Interviewer: The target is the YkuI C-terminal domain-containing protein from Halalkalibacter wakoensis: MESQFTLTNELTTQLKQTMKTISPDDTFDEMIRKVATDCDRYAFRIYVCDAEGFQQSSNAEKSQDNKWVLIEEGRFKNWSWRPYFLENIVRMNIEKRGFLSDLYTDIERDERIRTYSYPITDNLFLFLDIPYNYLFEQEGLL

The starting minibinder is: MSKKKKKKLKRELYKILRKYKKKYDKEVKKLKTVSEEDEEEIQEKPRRIFRRARKAVKRIIKKNQ

This is the structural model for those sequences.
């Protein structure tokens, strides 16, 4: 049975491995494509923000047919108003590790989701949005 | 830094987090009524609280390195 604790540990382990495959020459969009491949089972939306909350990458988003597409529209918007953002950024600064948020309502989708946040550097942070049903489906209840 | 000092620093930082998170969550709740369209001005209040929180945390961490 998978818990929020187990999911957090799995995501941390996976992202440590994925970061080893990132070249200094990769753009942020190339980076999030690699993350999307490795975290396909977990996430539906992936993006990178700087420490002030400005998005530096496109959104990698899973379409209806479960294929990843890049959507540039959100690039350079500031997301430091999303419910998880203050807590996760500050906790990452304190603990130097990734954090999985509590459930919150995603304003864009009007759906309940969680966001896993991961510190790439002191000034760059990766965000993976995870469906409400992930833990529920992992436990075999739906 | 000693284990004791590190634990004390962490407690101080979490006090700062709780203080700013309380203000932040209050402003974020107001955004619920505009879920279909983002309003720049309504989003600015939680953004400002975030900037203040980050600056406070950064200052404390730097002072204790």
């Amino acid at each position: 049975m998978e818990s929020q604790f187990t999911l957090t540990n799995e995501l941390t382990t996976q992202l440590k491995q994925t970061m080893k495959t990132i070249s200094p020459d990769d753009t942020f969009d190339e980076m999030i494509r690699k993350v999307a491949t490795d975290c396909d089972r977990y996430a539906f939306r992936i993006y990178v923000c700087d420490a002030e909350g400005f998005q530096q990458s496109s959104n990698a988003e899973k379409s209806q047919d479960n294929k990843w597409v890049l959507i540039e529209e959100g690039r350079f918007k500031n997301w430091s108003w999303r419910p998880y953002f203050l807590e996760n950024i500050v906790r990452m600064n304190i603990e130097k590790r990734g954090f999985l948020s509590d459930l919150y309502t995603d304003i864009e989708r009007d759906e309940r989701i969680r966001t896993y946040s991961y510190p790439i550097t002191d000034n760059l942070f990766l965000f993976l949005d995870i469906p409400y049903n992930y833990l529920f489906e992992q436990e075999g209840l739906l | 830094m000693s284990k004791k000092k590190k634990k004390k620093l962490k407690r101080e930082l979490y006090k700062i987090l709780r203080k700013y998170k309380k203000k932040y969550d209050k402003e974020v709740k107001k955004l619920k009524t505009v879920s279909e369209e983002d309003e720049e001005e309504i989003q600015e209040k939680p953004r400002r609280i975030f900037r203040r929180a980050r600056k406070a945390v950064k200052r404390i961490i730097k002072k204790n390195q």

All structures and binding outcomes here are computational predictions, and none has been measured.

In the first round, what does V28Q/Q43K/R47S do?

Designer: It ranks worse, so the starting design remains the parent sequence. On binder helix 1, Q28 touches target P83 as valine does. On helix 2, K43 stays against target W81 but lacks glutamine's hydrogen bond. S47 hydrogen-bonds to target S80, giving up arginine's packing on N78 and W81 and its bond to the N78 backbone. Serine may be too short to cover this loop, though its effect isn't isolated.

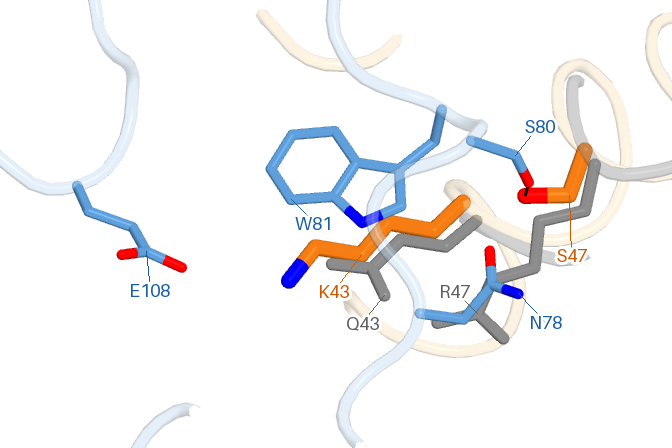
Binder substitutions R47S and Q43K, with old side chains in gray, new ones in orange, and target N78, S80, W81 and E108 in blue. Dashes in these pictures mark polar contacts in a single prediction; some don't hold up in repeat predictions, and the text doesn't count them.

Interviewer: What about Y24F/Q43K/R54M?

Designer: That is predicted to improve binding and becomes the parent sequence. On helix 1, F24 loses tyrosine's hydrogen bonds to the target backbone but still lies against the S80 to P83 loop and L86. K43 again touches target W81 without a hydrogen bond. On helix 2, M54 trades arginine's bond to the target A51 backbone for packing on I89. A more hydrophobic face plausibly suits this patch, but no single substitution can take the credit.

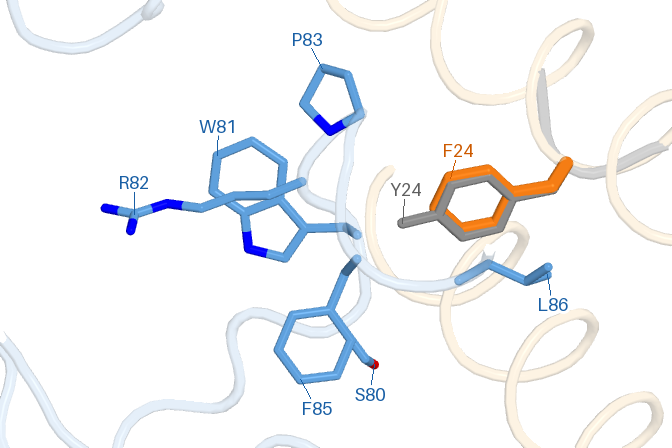
Binder Y24F beside target S80, W81, R82, P83, F85 and L86.

Interviewer: How does L31N/F50I compare with that parent sequence?

Designer: It underperforms in silico. On helix 1, N31 only grazes target W81, where leucine packs. On helix 2, I50 keeps target S80, F85 and L86 but misses E52 and I89. Binder R47 also leaves target N78, while binder R51 gains a salt bridge to target E52. That new pairing apparently can't make up for the thinner packing.

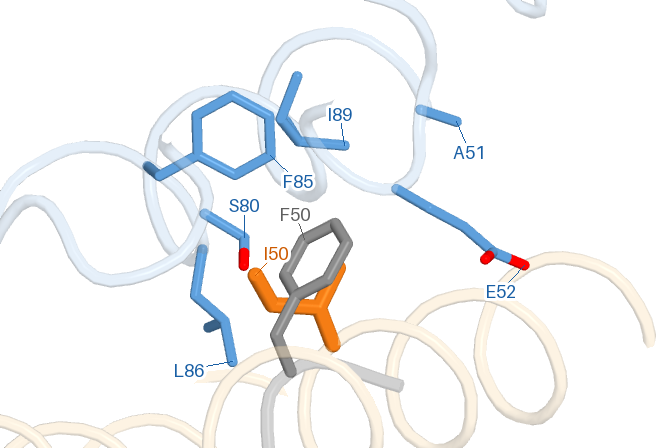
Binder F50I among target E52, S80, F85, L86 and I89.

Interviewer: And the combination L13F/L31N?

Designer: The result is a large predicted loss. N31 merely brushes target W81 and I107, and binder A53 comes away from target L86. On helix 1, F13 contacts target I94 just as leucine does. A polar amide may be a poor replacement for leucine against the tryptophan, but the contacts don't fully explain a drop this size.

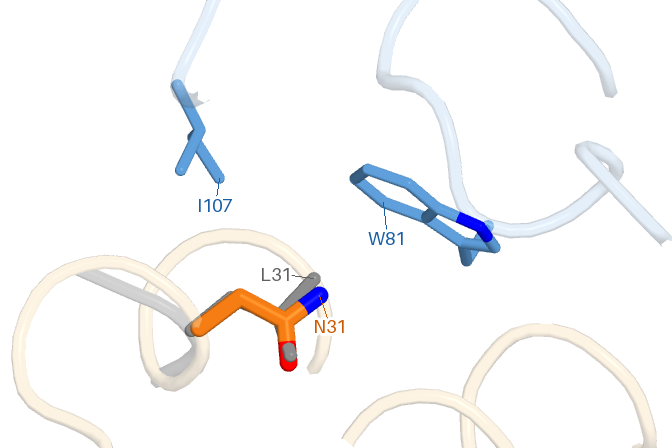
Binder L31N near target W81 and I107.

Interviewer: What happens with K10N/F24I?

Designer: It is predicted to destabilize the complex. On helix 1, N10 still touches target I94, but a neutral amide cannot keep lysine's salt bridge to E95. I24 retains only target L86, losing the stretch from S80 to P83. A flat ring probably covers that loop better than a short, branched side chain, although the missing charge may matter too.

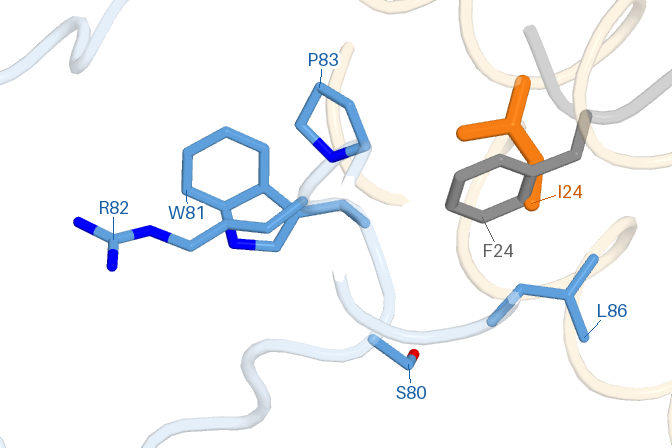
Binder F24I with target S80, W81, R82, P83 and L86.

Interviewer: Where does L17I/R47E/V57I land?

Designer: It ranks far worse. On helix 1, L17 spans E87, V90 and R91 of the target helix, whereas isoleucine reaches only V90, perhaps because it branches closer to the backbone. E47 remains against target N78 and W81, but its carboxylate cannot donate arginine's hydrogen bond to the N78 backbone. On helix 2, I57 keeps valine's contact with target V90.

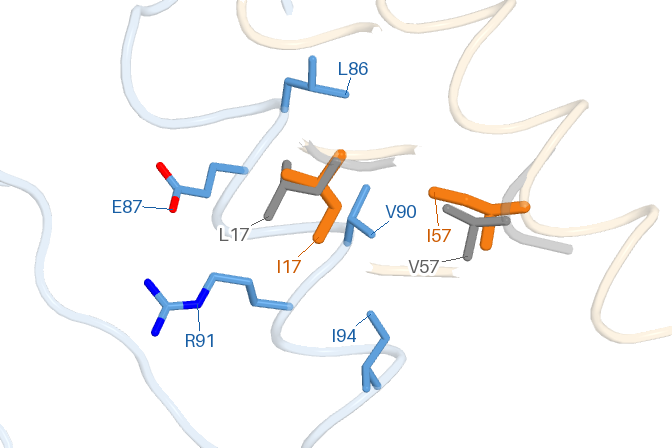
Binder L17I and V57I with target L86, E87, V90, R91 and I94.

Interviewer: What is the prediction for L13R/Y14K?

Designer: It is predicted to impair binding severely, and the binder adopts a different pose. In the parent sequence, both helix 1 residues rest on target I94, and Y14 hydrogen-bonds to target E95. Now R13 forms a salt bridge with target E87 close to the like-charged R91, and K14 hardly reaches the target. Losing the hydrophobic cover over I94 may be what shifts the binder.

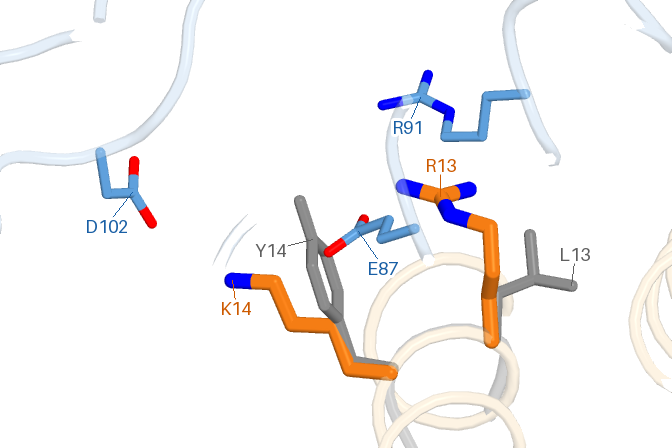
Binder Y14K and L13R near target E87, R91 and D102, with the old binder laid onto the new pose.

Interviewer: How does L13F/A53G fare?

Designer: It underperforms by a wide margin in silico. F13 again meets target I94, while G53 on helix 2 has no side chain to replace alanine's contact with target L86. Glycine also tends to loosen helices. Both rounds containing L13F fall sharply, which casts suspicion on the larger ring, but both also lose that alanine contact.

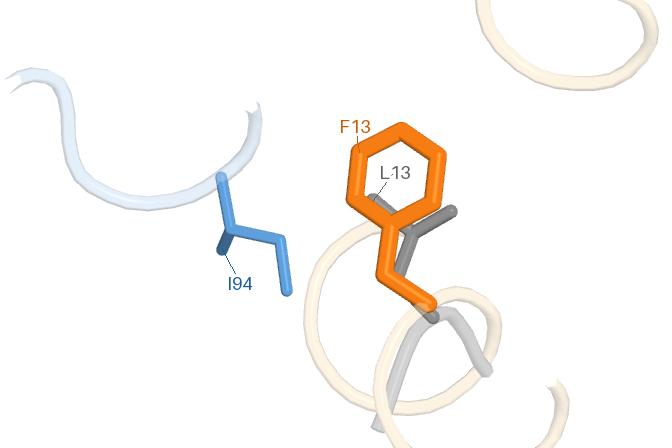
Binder L13F next to target I94.

Interviewer: What comes of Y14R/R47D?

Designer: It brings a large predicted loss. R14 stays on target I94 and forms a salt bridge with E95, but binder K10 loses its own bridge to that glutamate, so one pairing just replaces another. D47 hydrogen-bonds to target S80 and no longer reaches N78 or W81. Like serine, aspartate may be too short for this loop.

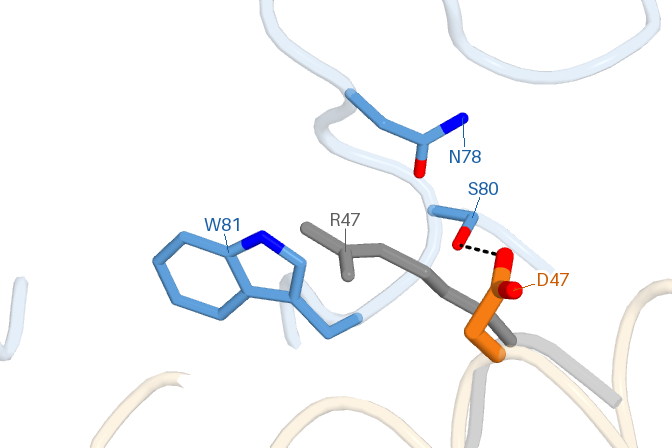
Binder R47D alongside target N78, S80 and W81.

Interviewer: And K10F/L17R/K21G?

Designer: That set is predicted to destabilize the complex greatly. F10 keeps target I94 but forfeits the salt bridge to E95. R17 pairs with target E87, yet brings its positive charge near R91. Further along helix 1, G21 gives up lysine's packing on target E87. Charge repulsion and a more flexible helix could both contribute.

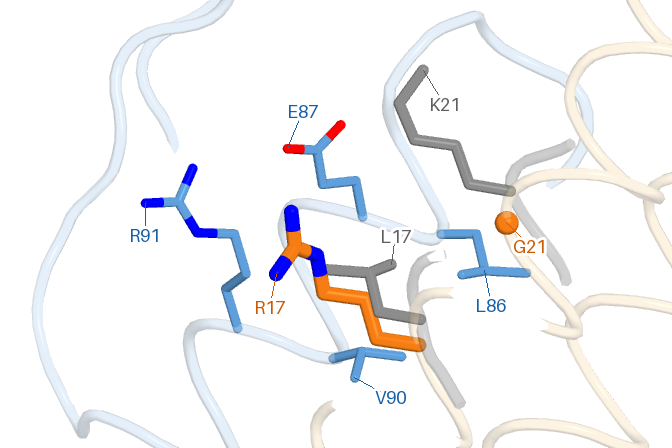
Binder L17R and K21G with target L86, E87, V90 and R91.

Interviewer: What does K10I/K21S/F50R give?

Designer: It ranks far worse, and the binder can't be placed reliably, so there are no new contacts to interpret. In the parent sequence, K10 and K21 meet the target's acidic E95 and E87, and F50 sits against target F85, L86 and I89. Removing both lysines while putting a charge into that hydrophobic patch plausibly undermines both binder helices' hold.

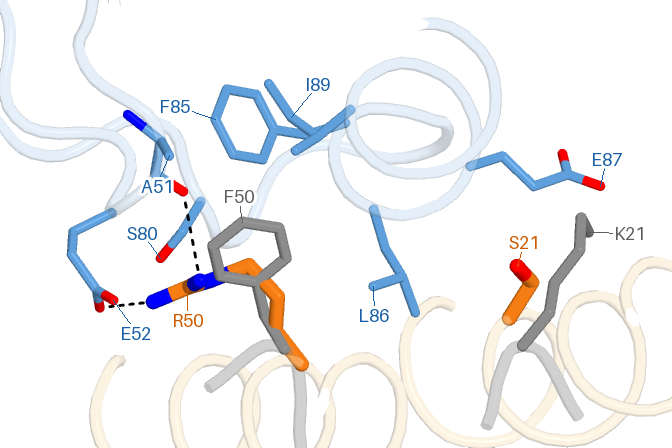
Binder F50R and K21S with target E52, S80, F85, L86, E87 and I89.

Interviewer: How about Y20F/F50Y?

Designer: It ranks about level, and the parent sequence stays as it is. Position 20 on helix 1 only skims target L86 with either ring. Y50 keeps phenylalanine's packing and adds a hydrogen bond to the backbone of target A51, while binder A53 slips off target L86. Tyrosine seems tolerated at 50, though the extra bond brings no net predicted gain in this pair.

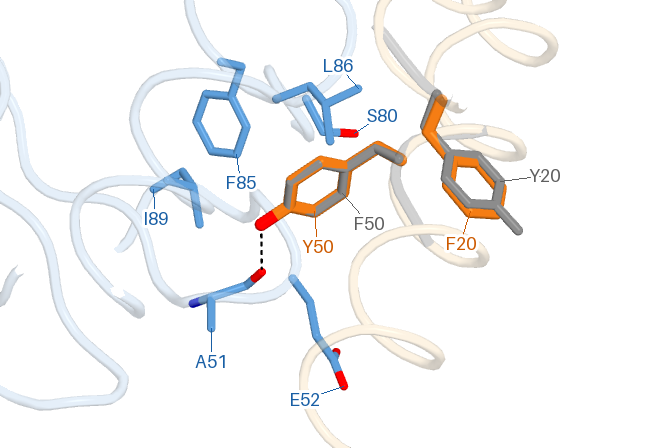
Binder F50Y and Y20F with target A51, E52, S80, F85, L86 and I89.

Interviewer: What is the outcome for R47H/F50W?

Designer: It is predicted to impair binding substantially. H47 hydrogen-bonds to target S80 but lets go of N78 and W81. W50 gains target A51 and loses I89. Some contacts appear elsewhere, but binder K10 leaves target I94 and binder A53 leaves target L86. The bulkier indole may change how the helices sit, although the loss of arginine could matter as much.

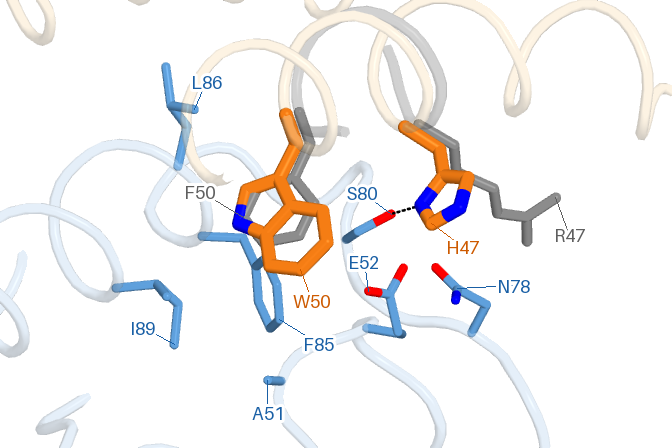
Binder F50W and R47H among target A51, E52, N78, S80, F85, L86 and I89.

Interviewer: Where does F24W/A53M rank?

Designer: It ranks far worse than the parent sequence. W24 keeps most of phenylalanine's packing and hydrogen-bonds to the target S80 backbone, while M53 extends beyond target L86 to V90. However, binder V57 loses target V90, and binder L17 loses target R91. Enlarging both side chains around target L86 may crowd their neighbours out of position.

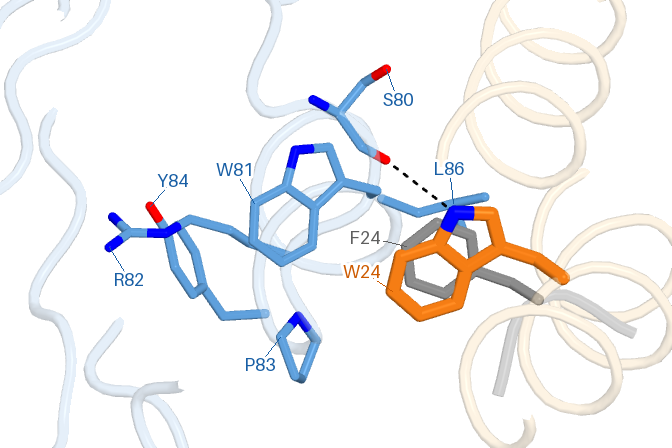
Binder F24W beside target S80, W81, R82, P83, Y84 and L86.

Interviewer: What does Y14F/L17F do?

Designer: It gives a predicted loss. F14 rests on target I94 and E95 but has no hydroxyl to bond with the glutamate, and binder K10 loses its salt bridge there too. F17 exchanges target R91 for L86, while binder V57 parts from target V90. Leaving target E95 without those polar partners is one plausible cost.

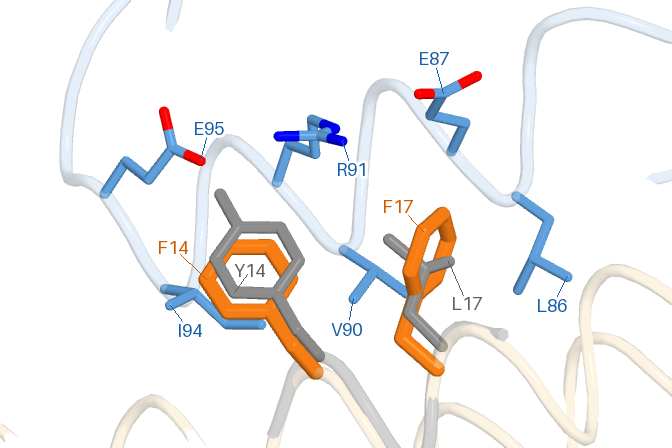
Binder L17F and Y14F with target L86, E87, V90, R91, I94 and E95.

Interviewer: And P46I/F50Y?

Designer: It outperforms the parent sequence in silico, and both substitutions are carried forward. On helix 2, I46 lies against target W81 as proline does, although binder F24 leaves that tryptophan. Y50 again adds the bond to the target A51 backbone while keeping its packing. Isoleucine may give a more regular helix and a better hydrophobic fit. The level result for Y20F/F50Y points toward P46I contributing, without strictly isolating it.

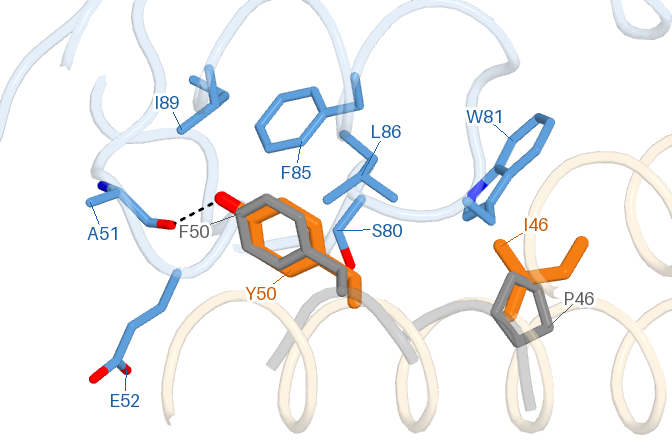
Binder F50Y and P46I with target A51, E52, S80, W81, F85, L86 and I89.

Interviewer: From this parent sequence, what happens with R47N/Y50W?

Designer: It is predicted to destabilize the complex markedly. N47 hydrogen-bonds to target N78 and S80 but lacks arginine's packing and its bond to the N78 backbone. W50 holds target F85, L86 and I89 while losing E52 and the A51 bond. Both rounds with tryptophan at 50 also replace binder R47, so the two effects can't be separated.

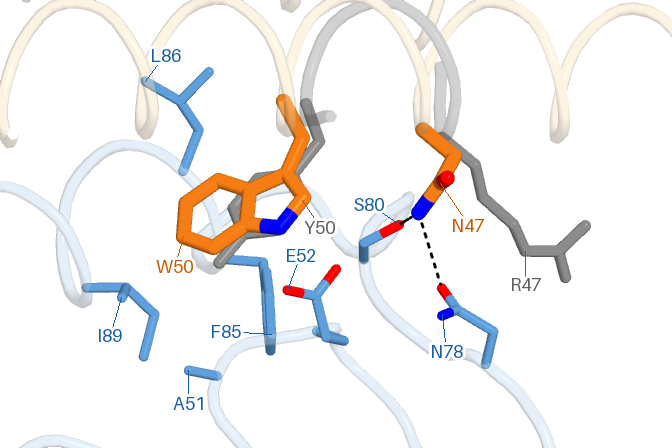
Binder Y50W and R47N near target A51, E52, N78, S80, F85, L86 and I89.

Interviewer: How does L17S/K32L/M54Q turn out?

Designer: It underperforms heavily in silico. S17 scarcely reaches target L86 and V90, and Q54 has only a glancing contact with target I89, where methionine packs. Binder K21 also loses its salt bridge to target E87. On helix 1, L32 settles onto target T105, but that apparently cannot offset the lost hydrophobic contact along the target helix.

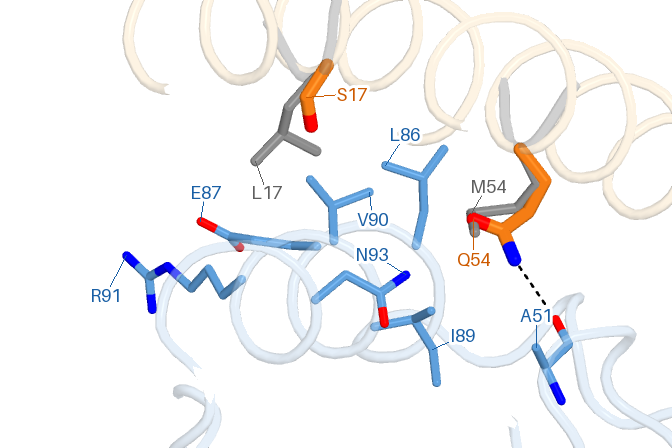
Binder L17S and M54Q with target A51, L86, E87, I89, V90 and N93.

Interviewer: What about K10L/L17I/Y50F?

Designer: This is a large predicted loss. L10 has no salt bridge to target E95 and only brushes I94. I17 again touches just target V90, and binder K21 loses its bridge to target E87. F50 keeps target F85, L86 and I89 but drops E52, S80 and the A51 bond. Contacts thin out on both binder helices, so the cost may be shared.

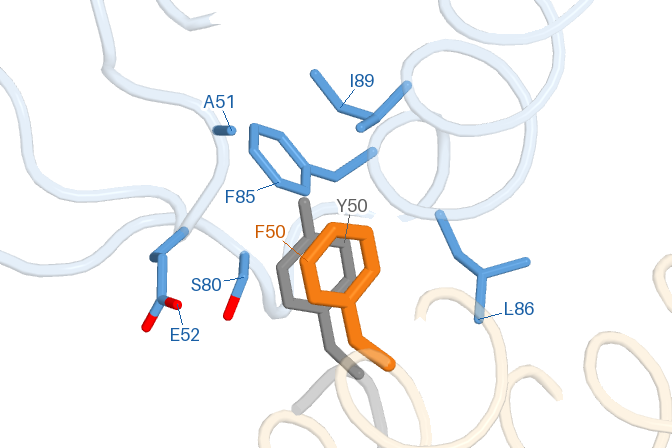
Binder Y50F among target A51, E52, S80, F85, L86 and I89.

Interviewer: Which design is best overall?

Designer: The one carrying Y24F/Q43K/P46I/F50Y/R54M, which ranks better than the start and has a confidently predicted interface: MSKKKKKKLKRELYKILRKYKKKFDKEVKKLKTVSEEDEEEIKEKIRRIYRRAMKAVKRIIKKNQ

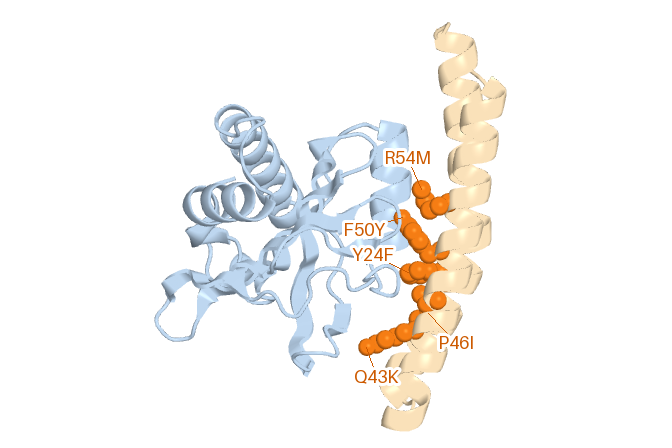
The whole final complex, with the target in pale blue, the binder in pale orange, and side chains that differ from the start as orange spheres.

Interviewer: What does this target want from a binder?

Designer: The predictions favor a closely fitted hydrophobic face with polar partners at its edges, though each preference is inferred from grouped substitutions. Along the target helix, they favor binder L13 and Y14 on target I94, binder L17 and V57 on target V90, and binder M54 on target I89. Binder K10 and the Y14 hydroxyl pair with target E95, and binder K21 with target E87.

In the middle, they favor single aromatic rings: binder F24 against target P83 and L86, and tyrosine or phenylalanine at binder 50 against target F85, L86 and I89. Binder L31, K43 and I46 supply aliphatic packing around target W81, while the long binder R47 reaches the target N78 backbone.

Designs rank worse when they shorten or acidify binder 47, put isoleucine or tryptophan at 24 or 50, replace the leucines at 13, 17 or 31, remove the charge at 10, or bring glycine into the helices. An added hydrogen bond or salt bridge is not enough for a predicted gain when the packing around it suffers.